# Side-chain swaps in a nanobody directed at ParE

The target was the plasmid stabilization system protein ParE from Bacillota, a member of a family of toxins found in bacterial toxin–antitoxin systems.

Target sequence: MSNSYKIVYYPVATEDIIGILDYISIDDPPVAYKLIDKINVSISSLALFLYKGTIPRDFYLNSKGYRMLIIDSYIVFYLVNDSSRIIEIMRVVSSRQNYKTFL

Starting nanobody (VHH) sequence: DVQLVESGGGLVQPGGSLRLSCAASGFTFSDYTMGWFRQAPGKEREFIGAIIVKINIIYYAISERGRFTISRDNSKNTLYLQMNSLRPEDTAVYYCAASRAIGGSFRSGIDIEYWGQGTLVTVSS

Predicted structure:
């Protein structure tokens, strides 16, 4: 029996996702729908595959335990909280941006 | 045929609570954003909150923080709005909405594909 973790979105991560989908939907609604599907598959998989995301090279982010899950050109920053058995989705940013300023 | 049927409205005293339901049929529930709006007498329609069903992301209008909670029952294709600490200014017709539009397009109310008929909530002593 799988002993899956729960996925919890921080409010700012929710706003990140909504903003990205809004931006894409202006010009290309089908692309936004495809991104929703990818978010669904990729983030939900973390409930079983906790450490699927890669470790950031940045020392500070690494020292805090951050992991990066890549979805298209976007990076999902998340933490594994073992004590409460949750995956905390902290931010979702474009890989083209200097995301250190947002973390 | 697509139908959104709201229920649970009525008269309630200030400080009271009320739970609205929206039963949805006629479309694939998981492909949609669903949400709640309200329209008070003499005012523009106002966004309350929504859920992007497939990824279970719920977001709210800033003005409604902490008193209203959106939830759903996947097995019954039903969306809920739990309203607590009700005030006379919450008196309005409450509408369920569904659309494949998301984020700001949903929040603005412009790109809504389906509206319910509404349920009246009156908060008065």
């Amino acid at each position: 029996m799988s002993n899956s973790y729960k996925i919890v979105y921080y409010p700012v991560a929710t706003e990140d996702i909504i903003g990205i989908l809004d931006y894409i939907s202006i010009d290309d609604p089908p692309v936004a729908y495809k991104l929703i599907d990818k978010i669904n598959v990729s983030i939900s998989s973390l409930a079983l595959f906790l450490y699927k995301g890669t470790i950031p090279r940045d020392f500070y982010l690494n020292s805090k335990g951050y992991r990066m899950l890549i979805i298209d050109s976007y990076i999902v920053f998340y933490l594994v909280n073992d004590s409460s058995r949750i995956i905390e989705i902290m931010r979702v940013v474009s890989s083209r941006q200097n995301y250190k300023t947002f973390l | 045929d697509v139908q959104l049927v709201e229920s649970g409205g009525g008269l309630v005293q200030p400080g009271g609570s009320l739970r609205l339901s929206c039963a949805a049929s006629g479309f694939t529930f998981s492909d949609y954003t669903m949400g709640w709006f309200r329209q008070a007498p003499g005012k523009e329609r106002e966004f309350i909150g929504a859920i992007i069903v497939k990824i279970n992301i719920i977001y709210y209008a800033i003005s409604e923080r902490g008193r209203f909670t959106i939830s759903r029952d996947n097995s019954k294709n039903t969306l809920y709005l739990q309203m607590n600490s009700l005030r006379p200014e919450d008196t309005a017709v409450y509408y369920c909405a569904a659309s494949r539009a998301i984020g700001g397009s949903f929040r603005s109310g412009i790109d809504i594909e389906y509206w319910g008929q509404g349920t009246l909530v009156t908060v008065s002593s």

The site comprised a largely helical surface from ParE T14 to N40, together with the strand residue Y9. Numbering runs sequentially along each chain, without an antibody scheme. All structures and binding effects described here were predicted by computation, and none was measured. Each mutant was built on, and compared with, the baseline, meaning the best design up to that point.

## I57→F, G104→M and R107→Q

In the starting binder, I57 in CDR2 rested against ParE Y9, T14 and I17. In CDR3, the G104 backbone hydrogen-bonded to ParE D22, and R107 grazed ParE I18. Were the binder to take on these swaps, the predicted result would be weaker binding. The mutant could not be placed reliably on the target. The larger side chains at 57 and 104 may have crowded the interface, but neither was tested alone.

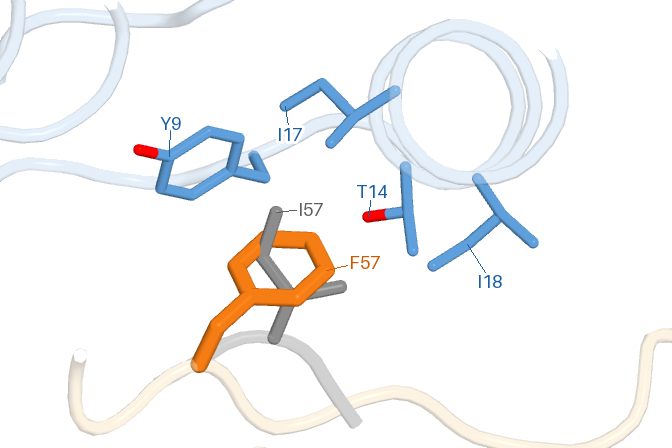
Binder swap I57→F, with the old side chain in gray, the new one in orange, and ParE Y9, T14, I17 and I18 in blue. The close-ups each come from a single predicted structure, whose polar contacts are dashed; the text goes by what most predictions agree on, which may be fewer bonds.

## Y59→H, R100→Q and G103→D

Binder Y59 lay against ParE I18, while R100 leaned on ParE Y33 and made a backbone hydrogen bond to it. Binder G103 brushed ParE I18 and D22. Predicted binding under these swaps was severely impaired. No dependable structure emerged, leaving reduced cover of I18 and repulsion between the new aspartate and D22 as untested explanations.

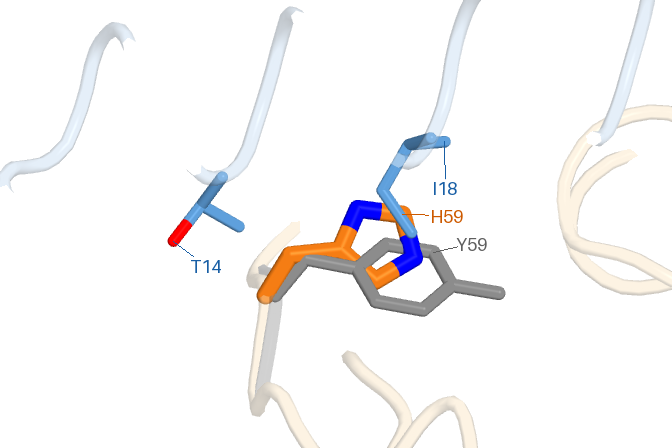
Binder swap Y59→H, laid onto the baseline pose beside ParE T14 and I18.

## D31→V, A101→M and I102→K

Binder D31 in CDR1 had no stable contact, A101 grazed ParE Y33, and I102 sat against ParE L21 and I36. The computed change in binding was negligible, and the baseline stood. M101 reached ParE P29 and Y33, whereas K102 only skimmed L21 and D22. New backbone hydrogen bonds formed in CDR3, but binder K54 and I55 lost some packing, so gains and losses may have cancelled.

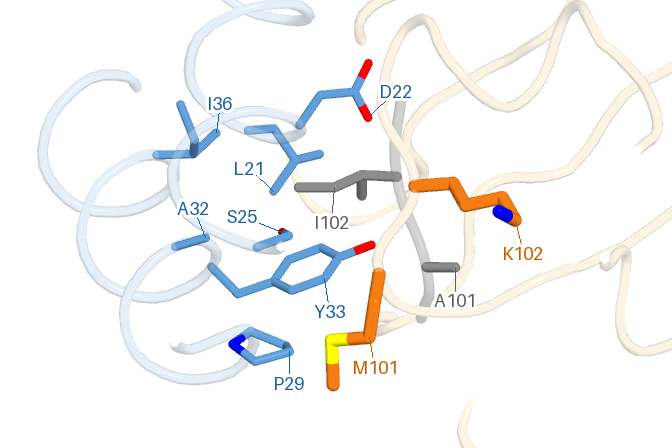
Binder swaps I102→K and A101→M among ParE residues including L21, D22, P29, Y33 and I36.

## R107→K

Binder R107 made only glancing contact with ParE I18. Of the baseline and this mutant, neither was predicted to be the better binder, so arginine stayed. The lysine had no lasting contact, and the backbone hydrogen bond from binder R100 to ParE Y33 disappeared. Exchanging positive residues at the margin of the site apparently mattered little.

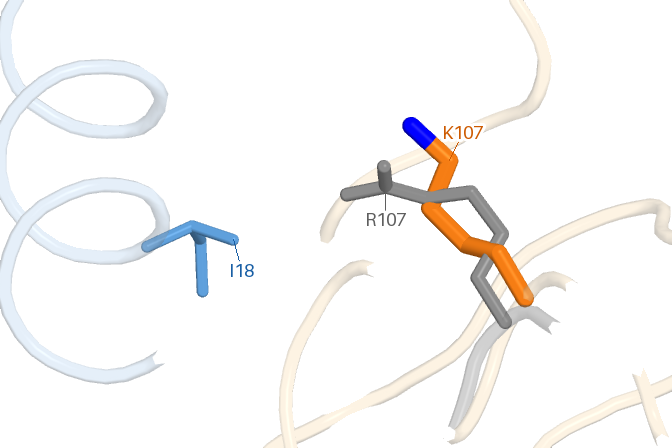
Binder swap R107→K near ParE I18.

## I58→L

Binder I58 lightly touched ParE T14. The swap to leucine was essentially neutral for predicted affinity and was not kept. L58 touched T14 just as lightly, suggesting that neither isomer contributed much to the interface.

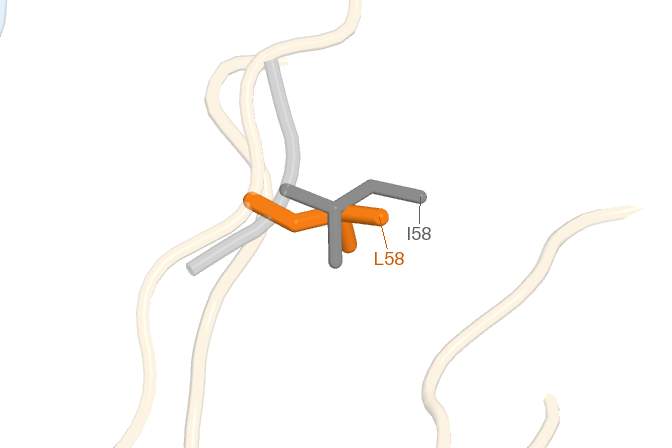
Binder swap I58→L, with no ParE residue near enough to be drawn.

## G104→S

Binder G104 engaged ParE D22 through its backbone alone. With serine in its place, the predicted result was an improvement in binding, and this mutant became the baseline. S104 kept the backbone bond and added a side-chain hydrogen bond to D22, although binder R100 lost its bond to ParE Y33. A small hydroxyl donor suits a carboxylate, which probably explained the gain.

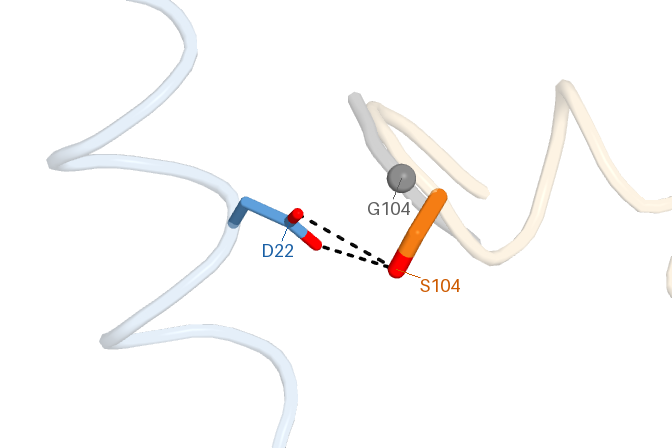
Binder swap G104→S beside ParE D22.

## I57→T, R100→M and G103→Y

In the new baseline, binder I57 nestled among ParE Y9, T14, I17 and I18. Binder R100 grazed ParE Y33, and G103 brushed ParE I18 and D22. Modelled binding under these swaps was greatly impaired, and no trustworthy pose was found. A polar threonine in a mostly nonpolar patch, or a bulky ring replacing glycine, could each have contributed.

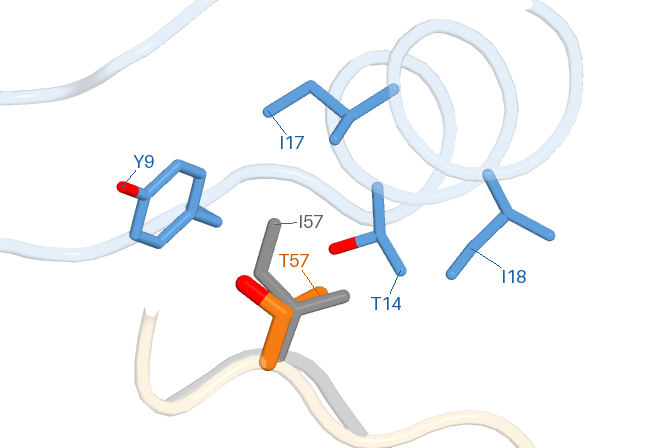
Binder swap I57→T, laid onto the baseline pose with ParE Y9, T14, I17 and I18.

## I57→L

Here binder I57, in that same patch, was changed alone. The computed change in binding was an increase, and leucine was carried forward. L57 contacted the same ParE residues. Backbone hydrogen bonds appeared from binder I55 to ParE Y9 and from binder R100 to ParE Y33, while binder I52 lost its packing against ParE I18. Moving the side-chain branch away from the backbone may have let CDR2 settle more favorably.

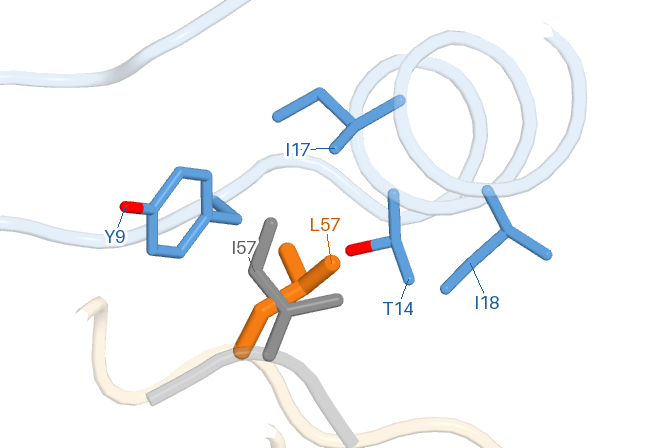
Binder swap I57→L among ParE Y9, T14, I17 and I18.

## L57→G

Binder L57 now covered ParE Y9, T14, I17 and I18. Of the baseline and the glycine mutant, the better predicted binder was the baseline, by a wide margin. The mutant's position on ParE was uncertain. Removing the side chain presumably left the nonpolar patch uncovered and made the loop more flexible.

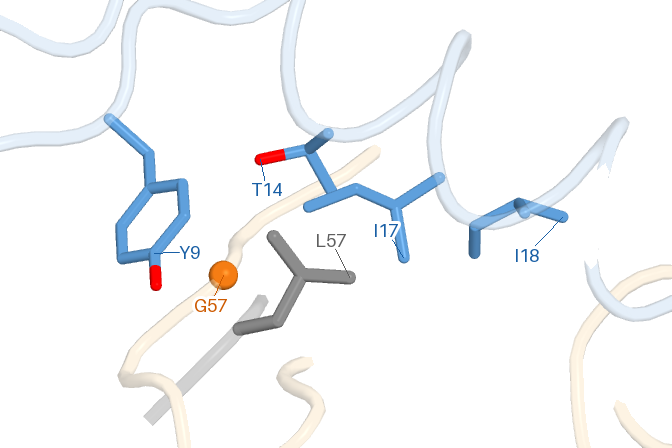
Binder swap L57→G with ParE Y9, T14, I17 and I18.

## I55→W, L57→M and Y59→L

Binder I55 lay against ParE I39 and N40, with a backbone hydrogen bond to Y9. Binder L57 occupied its patch, and Y59 met ParE I18. Together the swaps sharply reduced predicted affinity. W55 lay on I36 and N40 without the Y9 bond, M57 no longer covered I18, and L59 merely grazed T14. Binder I52 and K54 also lost packing. A new salt bridge from binder R107 to ParE E15 evidently could not offset the poorer fit of CDR2.

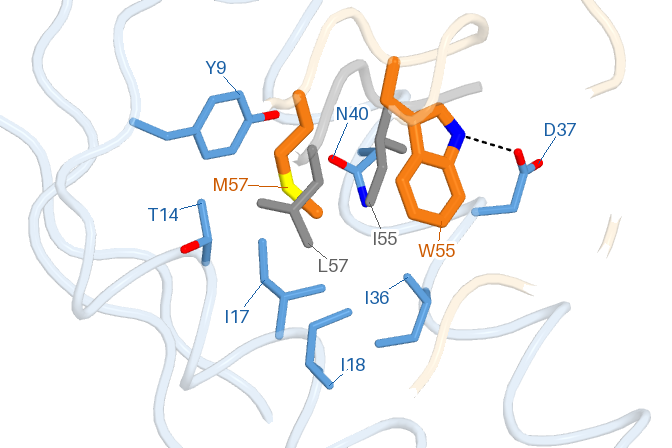
Binder swaps I55→W and L57→M with ParE Y9, T14, I17, I18, I36, D37 and N40.

## I55→F

This mutant altered only binder I55, the partner of ParE Y9, I39 and N40. Were the binder to adopt phenylalanine here, the expected result would be a large loss of binding. F55 lay against ParE I36, D37 and N40, giving up I39 and the Y9 bond. Binder I52 and K54 lost their packing on I36, and K54 lost its salt bridge to D37, although the R107 bridge to ParE E15 reappeared. The ring seemed too bulky for the isoleucine's place and probably displaced its neighbors, as tryptophan may have done.

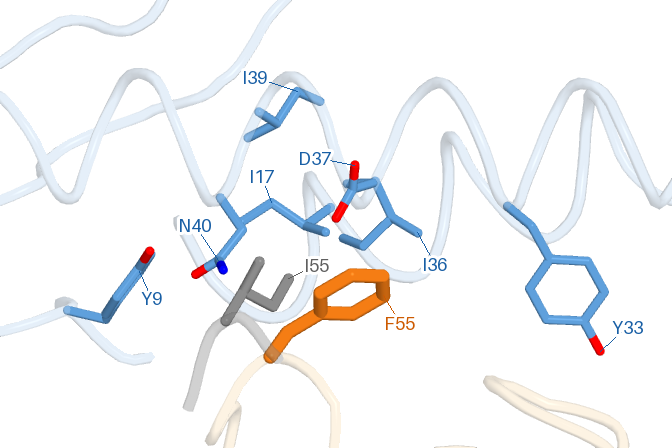
Binder swap I55→F among ParE residues including Y9, I36, D37, I39 and N40.

## I58→A, S105→R and I110→P

Binder I58 grazed ParE T14, while S105 and I110 in CDR3 had no persistent target contact. Predicted binding under these swaps was improved, and all three entered the baseline. A58 still grazed T14, R105 brushed ParE S25 and I26, and P110 remained without a stable partner. Binder I102 lost its packing on ParE I36. These contacts did not explain the gain, and no single swap could be credited.

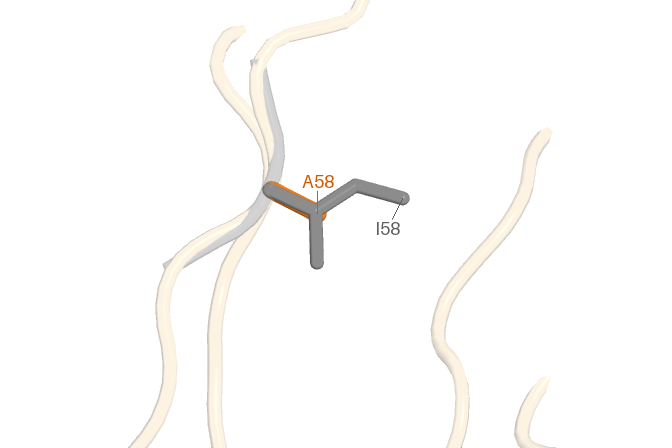
Binder swap I58→A, with no ParE residue close enough to appear.

## R105→H

Binder R105 lay at the edge of the site, lightly touching ParE S25 and I26. The computed change in binding with histidine was a decrease, so arginine was retained. H105 skimmed ParE D22 and S25. Arginine's reach or its positive charge near acidic D22 may have helped, though such faint contacts left the reason unsettled.

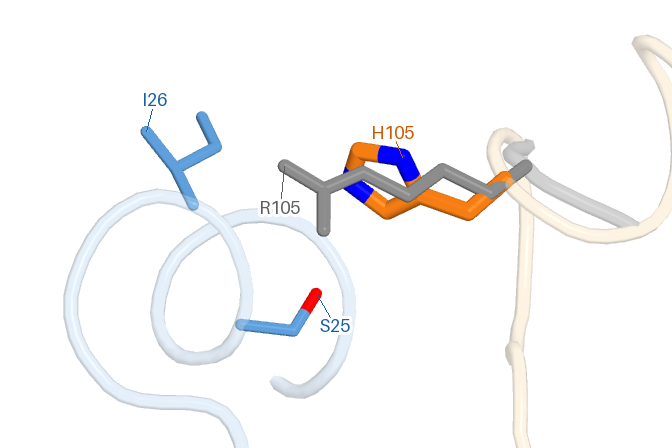
Binder swap R105→H beside ParE S25 and I26.

## I102→H

Binder I102 rested on ParE L21. Between the baseline and the histidine mutant, the prediction favored neither, and isoleucine stayed. H102 contacted ParE L21, Y33 and I36 and hydrogen-bonded to S25, while binder R100 lost its backbone bond to Y33. That loss, or the cost of burying a polar ring, may have offset the added contacts.

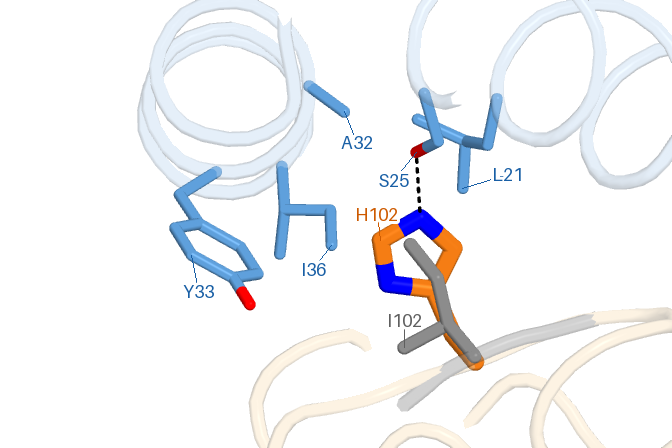
Binder swap I102→H with ParE L21, S25, A32, Y33 and I36.

## I52→T

Binder I52 in CDR2 pressed against ParE I36. The swap to threonine greatly reduced predicted affinity. T52 only grazed ParE I18, binder K54 lost its packing on ParE N40, and binder I55 lost both its packing on ParE I39 and its bond to Y9. The larger, nonpolar isoleucine probably braced the loop as well as covering I36.

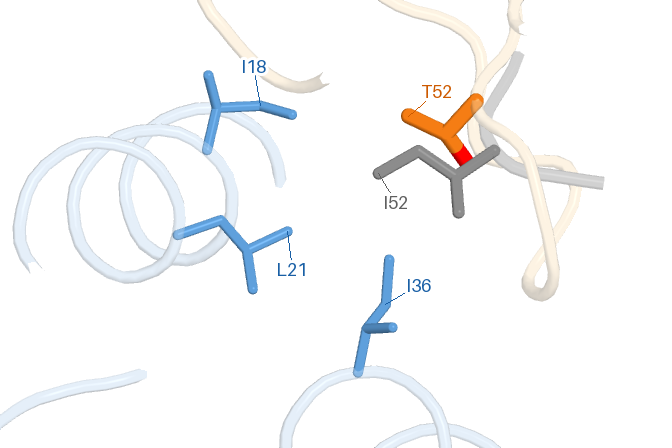
Binder swap I52→T near ParE I18, L21 and I36.

## S104→G

Binder S104 held ParE D22 through both backbone and side chain. On a return to glycine, the predicted result was weaker binding, so serine remained. Only the backbone bond survived, supporting the inference that the hydroxyl was responsible for the earlier gain.

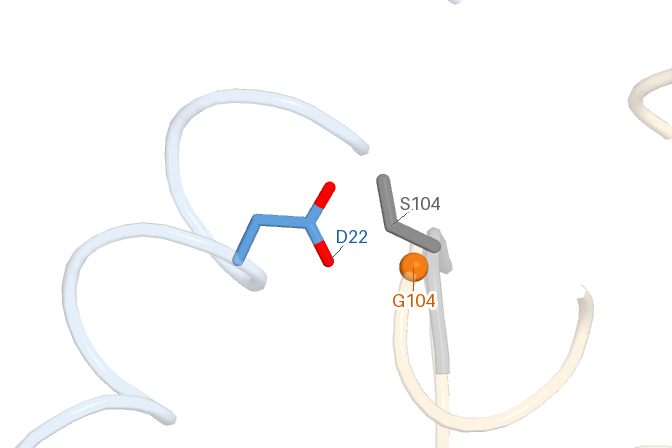
Binder swap S104→G beside ParE D22.

## The design carrying I57→L, I58→A, G104→S, S105→R and I110→P

The best design overall combined these five swaps. It was predicted to bind far better than the starting nanobody, and its interface was modelled with confidence.

Final sequence: DVQLVESGGGLVQPGGSLRLSCAASGFTFSDYTMGWFRQAPGKEREFIGAIIVKINLAYYAISERGRFTISRDNSKNTLYLQMNSLRPEDTAVYYCAASRAIGSRFRSGPDIEYWGQGTLVTVSS

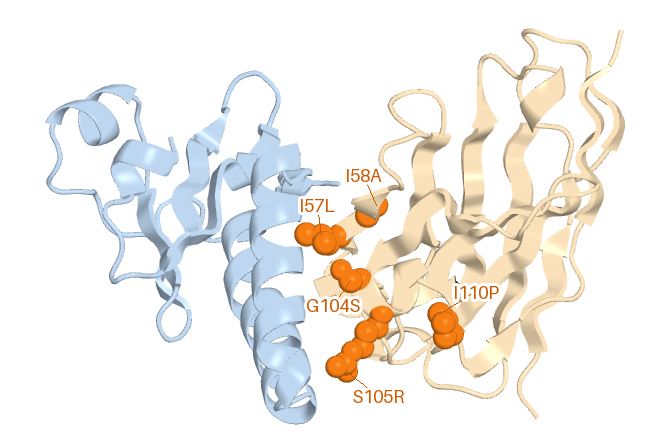
The whole final complex, with ParE in pale blue, the binder in pale orange, and side chains that differ from the start as orange spheres.

Against ParE, the predictions favored a closely fitted, mainly aliphatic CDR2. Binder I52 covered ParE I36, I55 met I36, I39 and N40 while making a backbone bond to Y9, and L57 filled the patch formed by Y9, T14, I17 and I18. Binder K54 supplied a positive charge opposite ParE D37, and Y59 covered ParE I18, although neither was varied alone.

In CDR3, the predictions favored a small hydrogen-bond donor at 104 facing ParE D22, and arginine over histidine at 105. Binder R100 and I102 contacted ParE Y33 and L21, respectively, and positions 58, 102 and 107 tolerated the alternatives tried without loss in at least one mutant each. The predictions argued most strongly against an aromatic ring at binder position 55, a smaller polar residue at 52, and removal of the side chain at 57.